Student: What is the target, and where does the binder sit?

Tutor: It is a Microcella response regulator with a CheY-like receiver domain. The binder, a nanobody, sits on helices, strands and loops in the C-terminal half of the sequence shown.

Student: Here is the target: MAAPDRPATVVVADDDDLVRTVLRMALSSMSLTVREAADSRALAAAVDDGAVDLTILDISIPGPGLAANVALVREAAPDARILILSGDTEVPASEAPLIDDFARKPIDLDELRSRVSHLLGTPSASTP

And the starting nanobody: DVQLVESGGGLVHPGGSLRLSCAASGRTSSSLVTGWFRQAPGKDREFVAAIDGYGISAYYADSVQGRFTISRDNDKNSVYLQMNSLKPEDTAVYYCAAKLNFRGYNEPEKYDYWGRGTQVTVSS

Backbone model:
């Protein structure tokens, strides 16, 4: 069910206040509604608070771990995309099929915008 | 606008090793996921291994886990598949492929760019 006549809603889940601020600023040019979460409990609340199109999830956010956080998002927002932020931590093979993309920290903001735009836009437009 | 060229295939005895290379050319604004797939005669193309565009995470089919290693060299814009302890059942044409998003890294139909393939034959 697509709703192209409203801004997409993105949850930004990272315990680092500076990272969340940088991500909000990077996304501000994209006409998005942004919700923030600093831990897994706030993540659960943010994904329950209405429609969510994308969750940007720090792999190390405080709480029960990646598998539980991915399951939490999938249960509350089964159609939402999941983009993992990671420094050096690999996504385990058990979780890899359940996520849509990931980006490396420190954050390349042009790369992040490109990945977010792709996840929220028309995915088949990647061909020449 | 992305072209992939495989190399390194050949004939090897069981227990031997080969290293496949996948050289990418062309322009992209994002780091691409790269996967290796293989197709034996009369079979469907199957997943072998994949590596994310940053080289942080690598994934393998169960049949090759522990024997094959995928790696990335950003300076040469290349991805490699080191194949050790080769078995006759590893005989196939090996293809490299690339896509933007991580999802579907093990699904050949989700890949946007494909090489022409390189033959690997494991035979006594």
């Amino acid at each position: 069910m697509a709703a192209p006549d409203r801004p997409a809603t993105v949850v930004v889940a990272d315990d680092d206040d500076l990272v969340r601020t940088v991500l909000r600023m990077a996304l501000s040019s994209m006409s998005l509604t942004v919700r923030e979460a600093a831990d897994s409990r706030a993540l659960a609340a943010a994904v329950d608070d209405g429609a969510v199109d994308l969750t940007i999830l720090d792999i190390s956010i405080p709480g029960p771990g990646l598998a539980a956080n991915v399951a939490l998002v999938r249960e509350a927002a089964p159609d939402a995309r999941i983009l993992i932020l990671s420094g050096d931590t690999e996504v385990p093979a058990s979780e890899a099929p359940l996520i849509d993309d990931f980006a490396r920290k420190p954050i390349d903001l042009d790369e992040l915008r490109s990945r977010v735009s792709h996840l929220l836009g028309t995915p088949s437009a990647s061909t020449p | 606008d992305v072209q992939l060229v495989e190399s390194g295939g050949g004939l090897v005895h069981p227990g031997g090793s080969l290293r496949l290379s996948c050289a990418a050319s062309g322009r992209t604004s994002s780091s691409l996921v790269t996967g290796w797939f293989r197709q034996a005669p009369g079979k469907d193309r199957e997943f072998v291994a994949a590596i994310d565009g940053y080289g942080i995470s690598a994934y393998y089919a169960d049949s090759v886990q522990g024997r094959f290693t995928i790696s990335r060299d950003n300076d040469k814009n290349s991805v490699y598949l080191q194949m050790n302890s080769l078995k006759p059942e590893d005989t196939a044409v090996y293809y490299c492929a690339a896509k933007l998003n991580f999802r579907g890294y093990n699904e050949p139909e989700k890949y946007d760019y494909w090489g022409r393939g390189t033959q690997v034959t494991v035979s006594s």

How should I read the results?

Tutor: All structures and binding effects here are computed, not measured. Numbering is sequential along each chain, with no antibody scheme. Swaps are always in the binder, and each mutant is built on and compared with the running best.

Student: What does R103S+Y105W+Y113L do?

Tutor: It is predicted to impair binding severely. In CDR3, R103 forms a salt bridge with target D100, Y105 rests on target A96 and P97, and Y113 has no stable partner. The mutant has no reliable placement. Losing the salt bridge may matter, but the three swaps can't be separated.

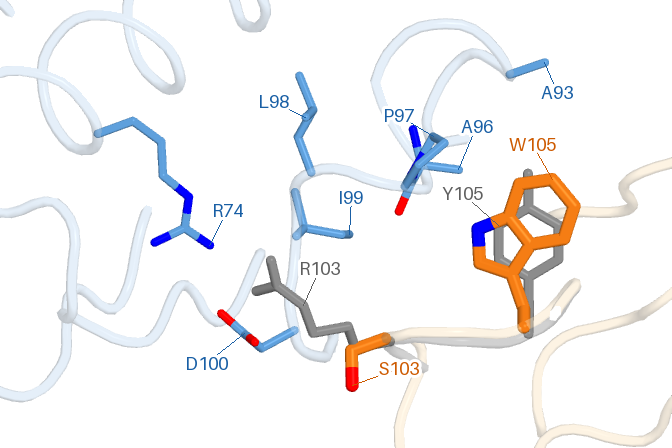
R103S and Y105W overlaid on the earlier pose near target A96, P97 and D100, with old side chains gray, new ones orange and target residues blue. Only one of the repeated predictions is pictured each time, with dashes for its possible hydrogen bonds; only those that persist from model to model count as bonds in the text.

Student: And S57L, in CDR2?

Tutor: Predicted affinity is far lower. The serine hydrogen-bonds to the backbone of target V91, which leucine's side chain cannot do. That loss may be why no convincing complex emerges.

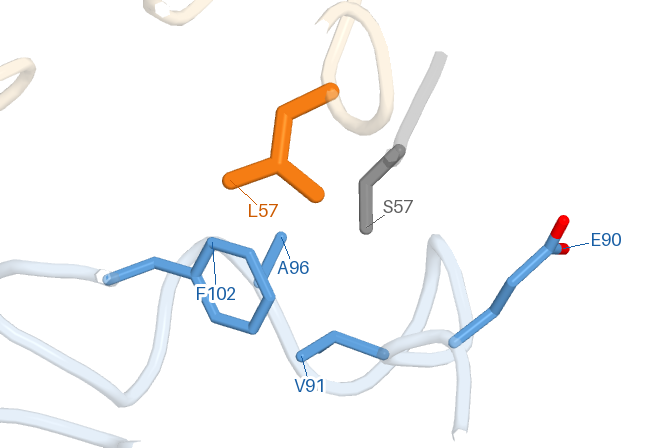
S57L beside target E90, V91, A96 and F102.

Student: What about F102R+R103F?

Tutor: This mutant is much less likely to bind, by the model. The binder's F102 lies against target A96, I99, D101 and F102. Exchanging it with its neighbor would put a charge on a largely nonpolar patch and remove the salt bridge to target D100. Either could explain the uncertain pose.

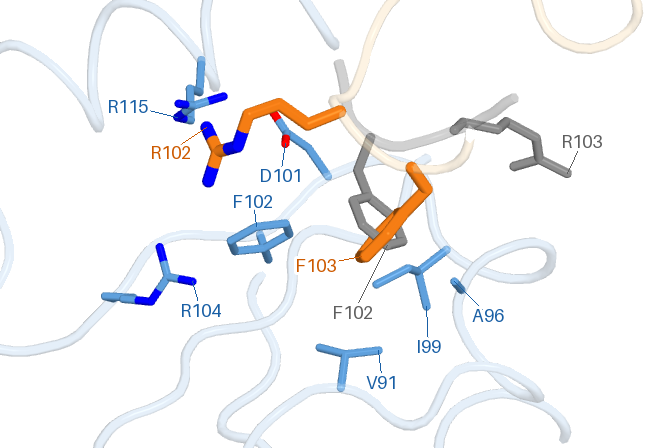
F102R and R103F near target A96, I99, D101 and F102.

Student: How does N101T fare?

Tutor: Predicted affinity is higher, and it becomes the running best. In CDR3, the asparagine only grazes target D100, D101 and H118, whereas threonine nestles against D100. Binder L100 gains a backbone hydrogen bond to target H118, and binder F102 and R103 gain packing on target D100 and R74, respectively. The branched side chain may settle the loop, outweighing binder Y54's lost contacts with target F102, A103 and E111.

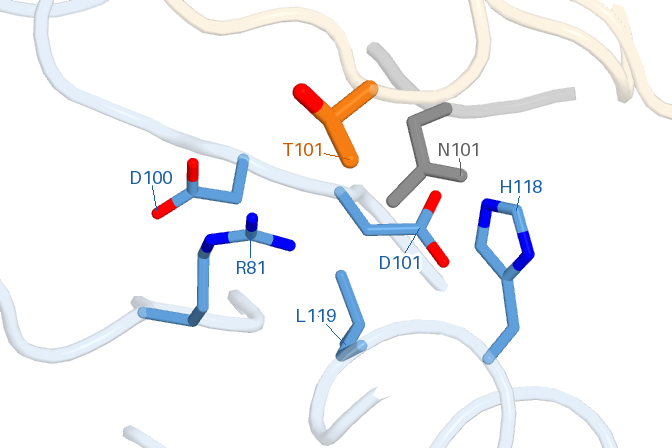
N101T among target R81, D100, D101 and H118.

Student: What happens with S31G+L100G?

Tutor: The pair is predicted to improve binding, so both swaps carry forward. In CDR1, S31 has no lasting contact by now, and glycine just brushes target H118. In CDR3, G100 gives up leucine's packing on H118 but keeps the backbone hydrogen bond. Binder Y54 now meets target D101, and binder T101 meets target T122. Less bulk may allow a closer fit, though neither swap can claim the credit.

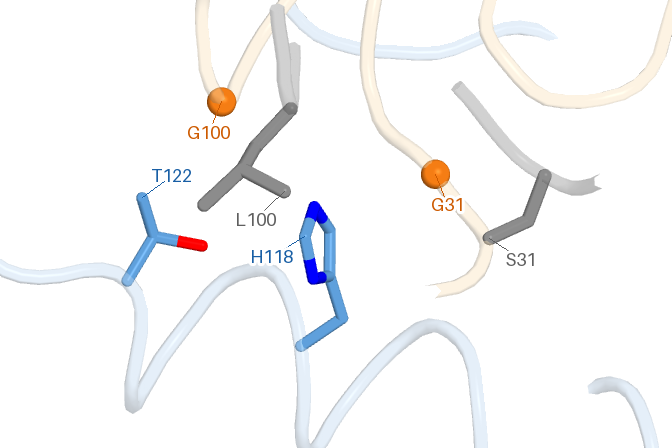
L100G and S31G near target H118 and T122.

Student: And I56Y+F102Y+G104M?

Tutor: Predicted affinity drops sharply, and the model cannot place the mutant with confidence. Binder I56 lies on target F102 and R104, while binder F102 and G104 make backbone hydrogen bonds with target D100 and P97, respectively. All three swaps add bulk, which could disrupt that close pairing.

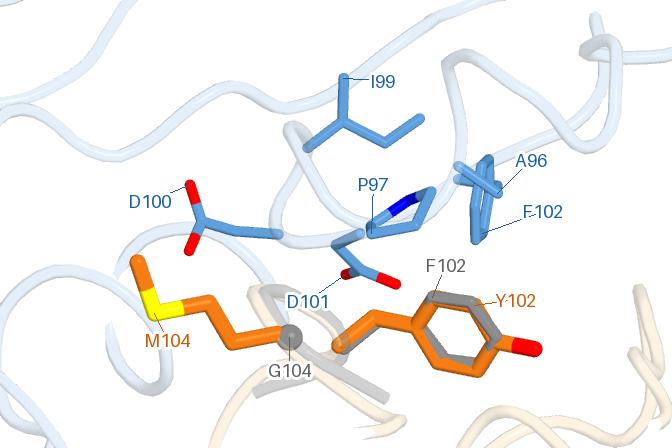
F102Y and G104M near target P97, D100 and F102.

Student: What does Y105D+N106S do?

Tutor: By the model, it is far less likely to bind. Y105 covers target A96 and P97, while N106 hardly reaches P97. No dependable pose remains, plausibly because a short, charged aspartate is a poor cover for that nonpolar surface.

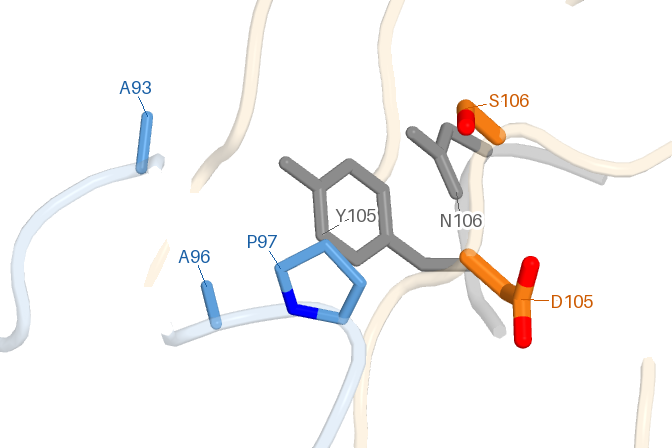
Y105D and N106S overlaid on the earlier pose near target A93, A96 and P97.

Student: What about S57L on the present running best?

Tutor: It is predicted to impair binding, though less drastically than before. Here the serine leans on target F102, and so does leucine. But binder D52 and F102 both lose that ring, and binder I56 loses target R104, so the larger side chain may displace its neighbors.

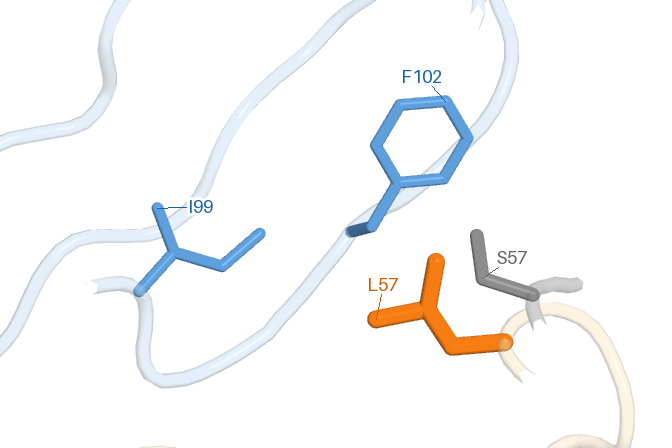
S57L beside target I99 and F102.

Student: And I56E?

Tutor: Predicted affinity is about the same, so the running best stays. Isoleucine's packing on target F102 and R104 gives way to a salt bridge with target R115. The glutamate also sits near the negative target E111, so gains and costs may cancel.

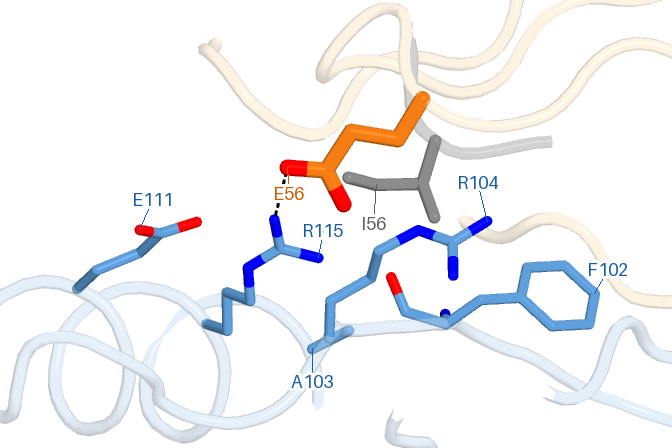
I56E among target F102, R104, E111 and R115.

Student: How does Y59A fare?

Tutor: The predicted loss of affinity is large. This CDR2 tyrosine hydrogen-bonds to the backbone of target V91 and lies across V91, A93 and A96. Alanine has neither the hydroxyl nor the reach, and the pose becomes unreliable. As a lone swap, it marks Y59 as a likely anchor.

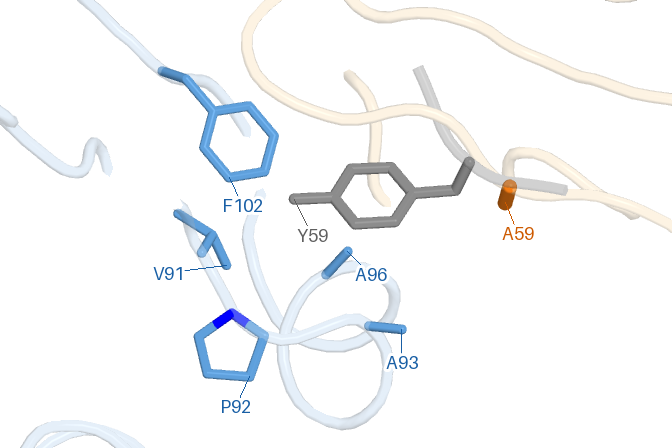
Y59A near target V91, A93 and A96.

Student: What happens with G31S+I56G+G100L?

Tutor: This mutant is much less likely to bind, by the model. S31 still only skims target H118, and L100 packs against target H118 and P123, but G56 loses isoleucine's hold on target F102 and R104. The contacts of binder Y54 with target D101 and binder T101 with target T122 disappear too. Both undoing the earlier glycine pair and stripping position 56 could contribute.

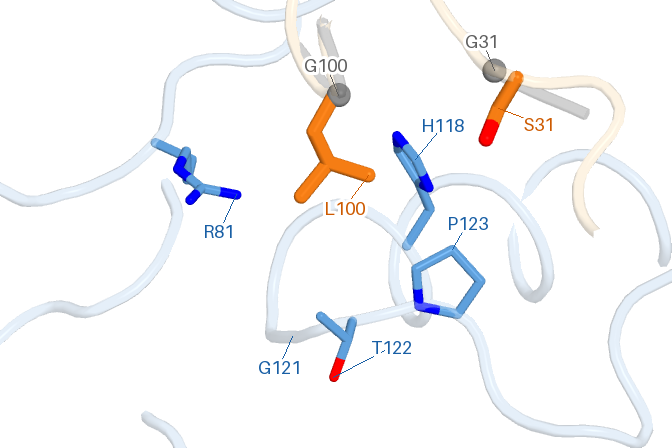
G100L and G31S near target H118, T122 and P123.

Student: And D52L+Y54D+Y105L?

Tutor: It is predicted to impair binding greatly, leaving no trustworthy pose. In CDR2, D52 touches target F102, and Y54 lies on target D101 and R115. Leucine would remove D52's like-charge pairing with D101, but D54 could create another. Two tyrosine rings also go, including the one over target A96 and P97, so the cause is unresolved.

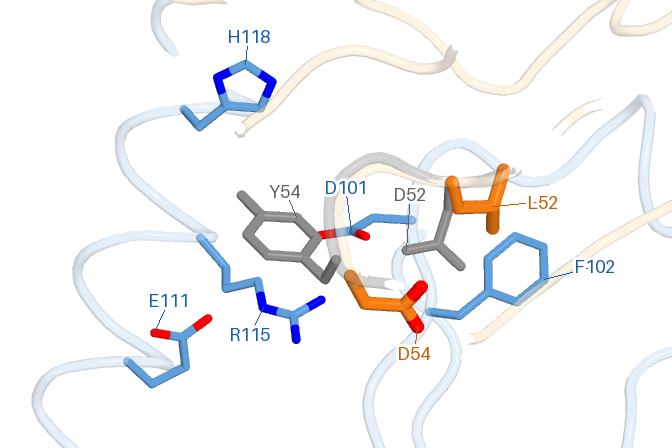
Y54D and D52L overlaid on the earlier pose near target D101, F102 and R115.

Student: What does F102W do?

Tutor: Predicted affinity is far lower. Tryptophan keeps the contacts with target D100 and F102 and even adds a hydrogen bond to the backbone of target A96. However, binder T101 loses a hydrogen bond to target D100, and binder Y54 leaves target D101. The bigger ring may shift its neighbors, though the contacts hardly explain so large a drop.

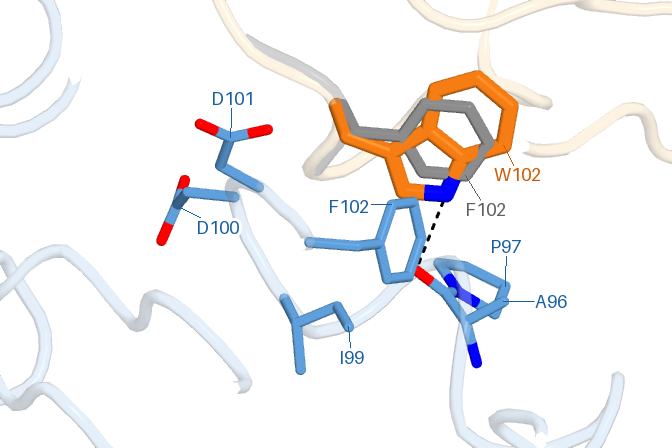
F102W among target A96, D100, D101 and F102.

Student: What about S57M+F102H+D112L?

Tutor: Binding is much less likely, by the model, and no clear pose appears. Binder S57 and F102 both meet target F102, while D112 in CDR3 scarcely reaches target A125. The more polar histidine may suit this patch poorly, but the other swaps could share the blame.

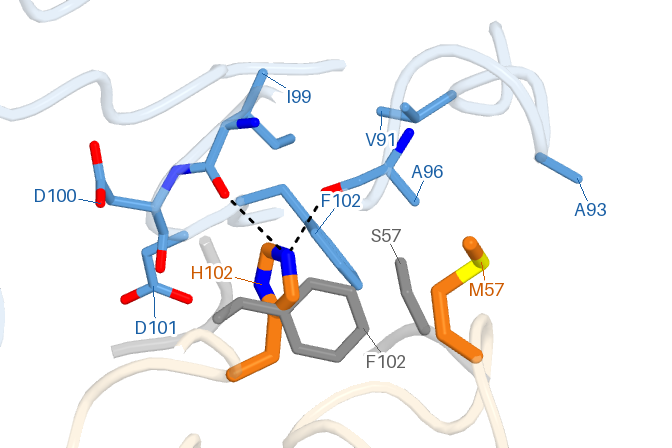
F102H and S57M near target A96, D100 and F102.

Student: And S57Q+G100L+Y105R?

Tutor: Predicted affinity falls steeply. These positions meet target F102, H118 and the A96–P97 patch, respectively. The mutant has no settled placement, so I can only infer that added bulk, or a charge over that nonpolar patch, fits badly.

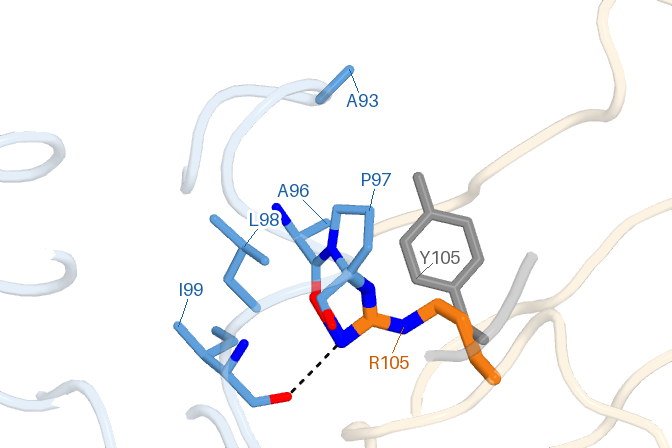
Y105R near target A93, A96 and P97.

Student: How does I56E+S57L+E109V fare?

Tutor: It is predicted to improve binding and becomes the running best. E56 keeps isoleucine's contact with target F102 and forms a salt bridge with target R104. L57 lies on F102 as serine does, and V109 in CDR3 grazes target S126 where glutamate has no regular partner. Binder F102 gains target A96, though it and binder D52 lose target F102. Neither CDR2 swap helps alone, so they may cooperate, but E109V is never isolated and could matter too.

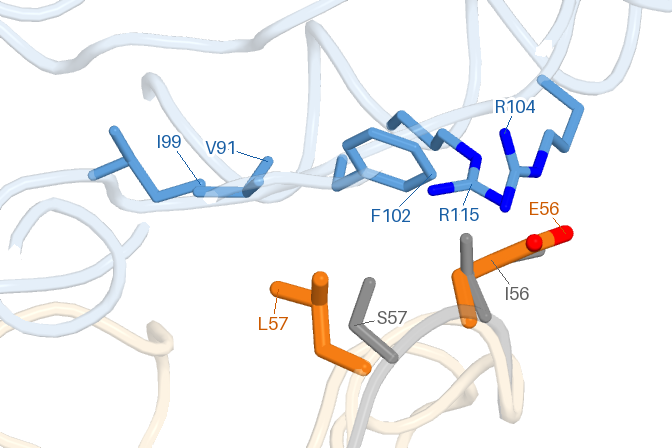
I56E and S57L near target F102, R104 and R115.

Student: Which design is best overall?

Tutor: That one, carrying S31G+I56E+S57L+L100G+N101T+E109V. Its predicted affinity is far higher than the starting design's, and its interface is confidently modelled.

Its sequence is: DVQLVESGGGLVHPGGSLRLSCAASGRTSSGLVTGWFRQAPGKDREFVAAIDGYGELAYYADSVQGRFTISRDNDKNSVYLQMNSLKPEDTAVYYCAAKGTFRGYNEPVKYDYWGRGTQVTVSS

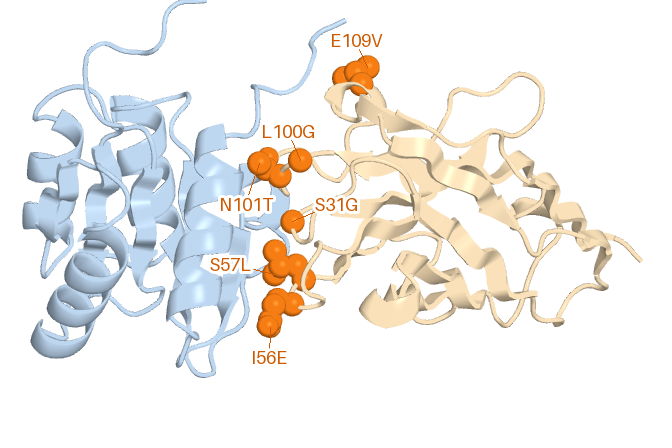
The final complex, with the target pale blue, the binder pale orange and side chains that differ from the start as orange spheres.

Student: So what does this target want from a binder?

Tutor: The predictions favor a CDR3 whose backbone hydrogen-bonds to target P97, I99, D100 and H118. In the binder, that goes with threonine at 101, hydrogen-bonding to target R81 and D100, phenylalanine at 102, and glycine at 31 and 100, supported only as a pair. R103, G104 and Y105 look worth keeping, though they are only changed alongside other swaps.

In CDR2, they favor tyrosine at 59 for its ring and hydroxyl, and the best design keeps Y54 against target D101 and R115. Glutamate at 56 and leucine at 57 suit target R104 and F102, but are favored only together and with V109.

The predictions argue against trimming binder Y59, enlarging binder F102 or adding L57 alone and, more tentatively, against putting charge over target A96 and P97.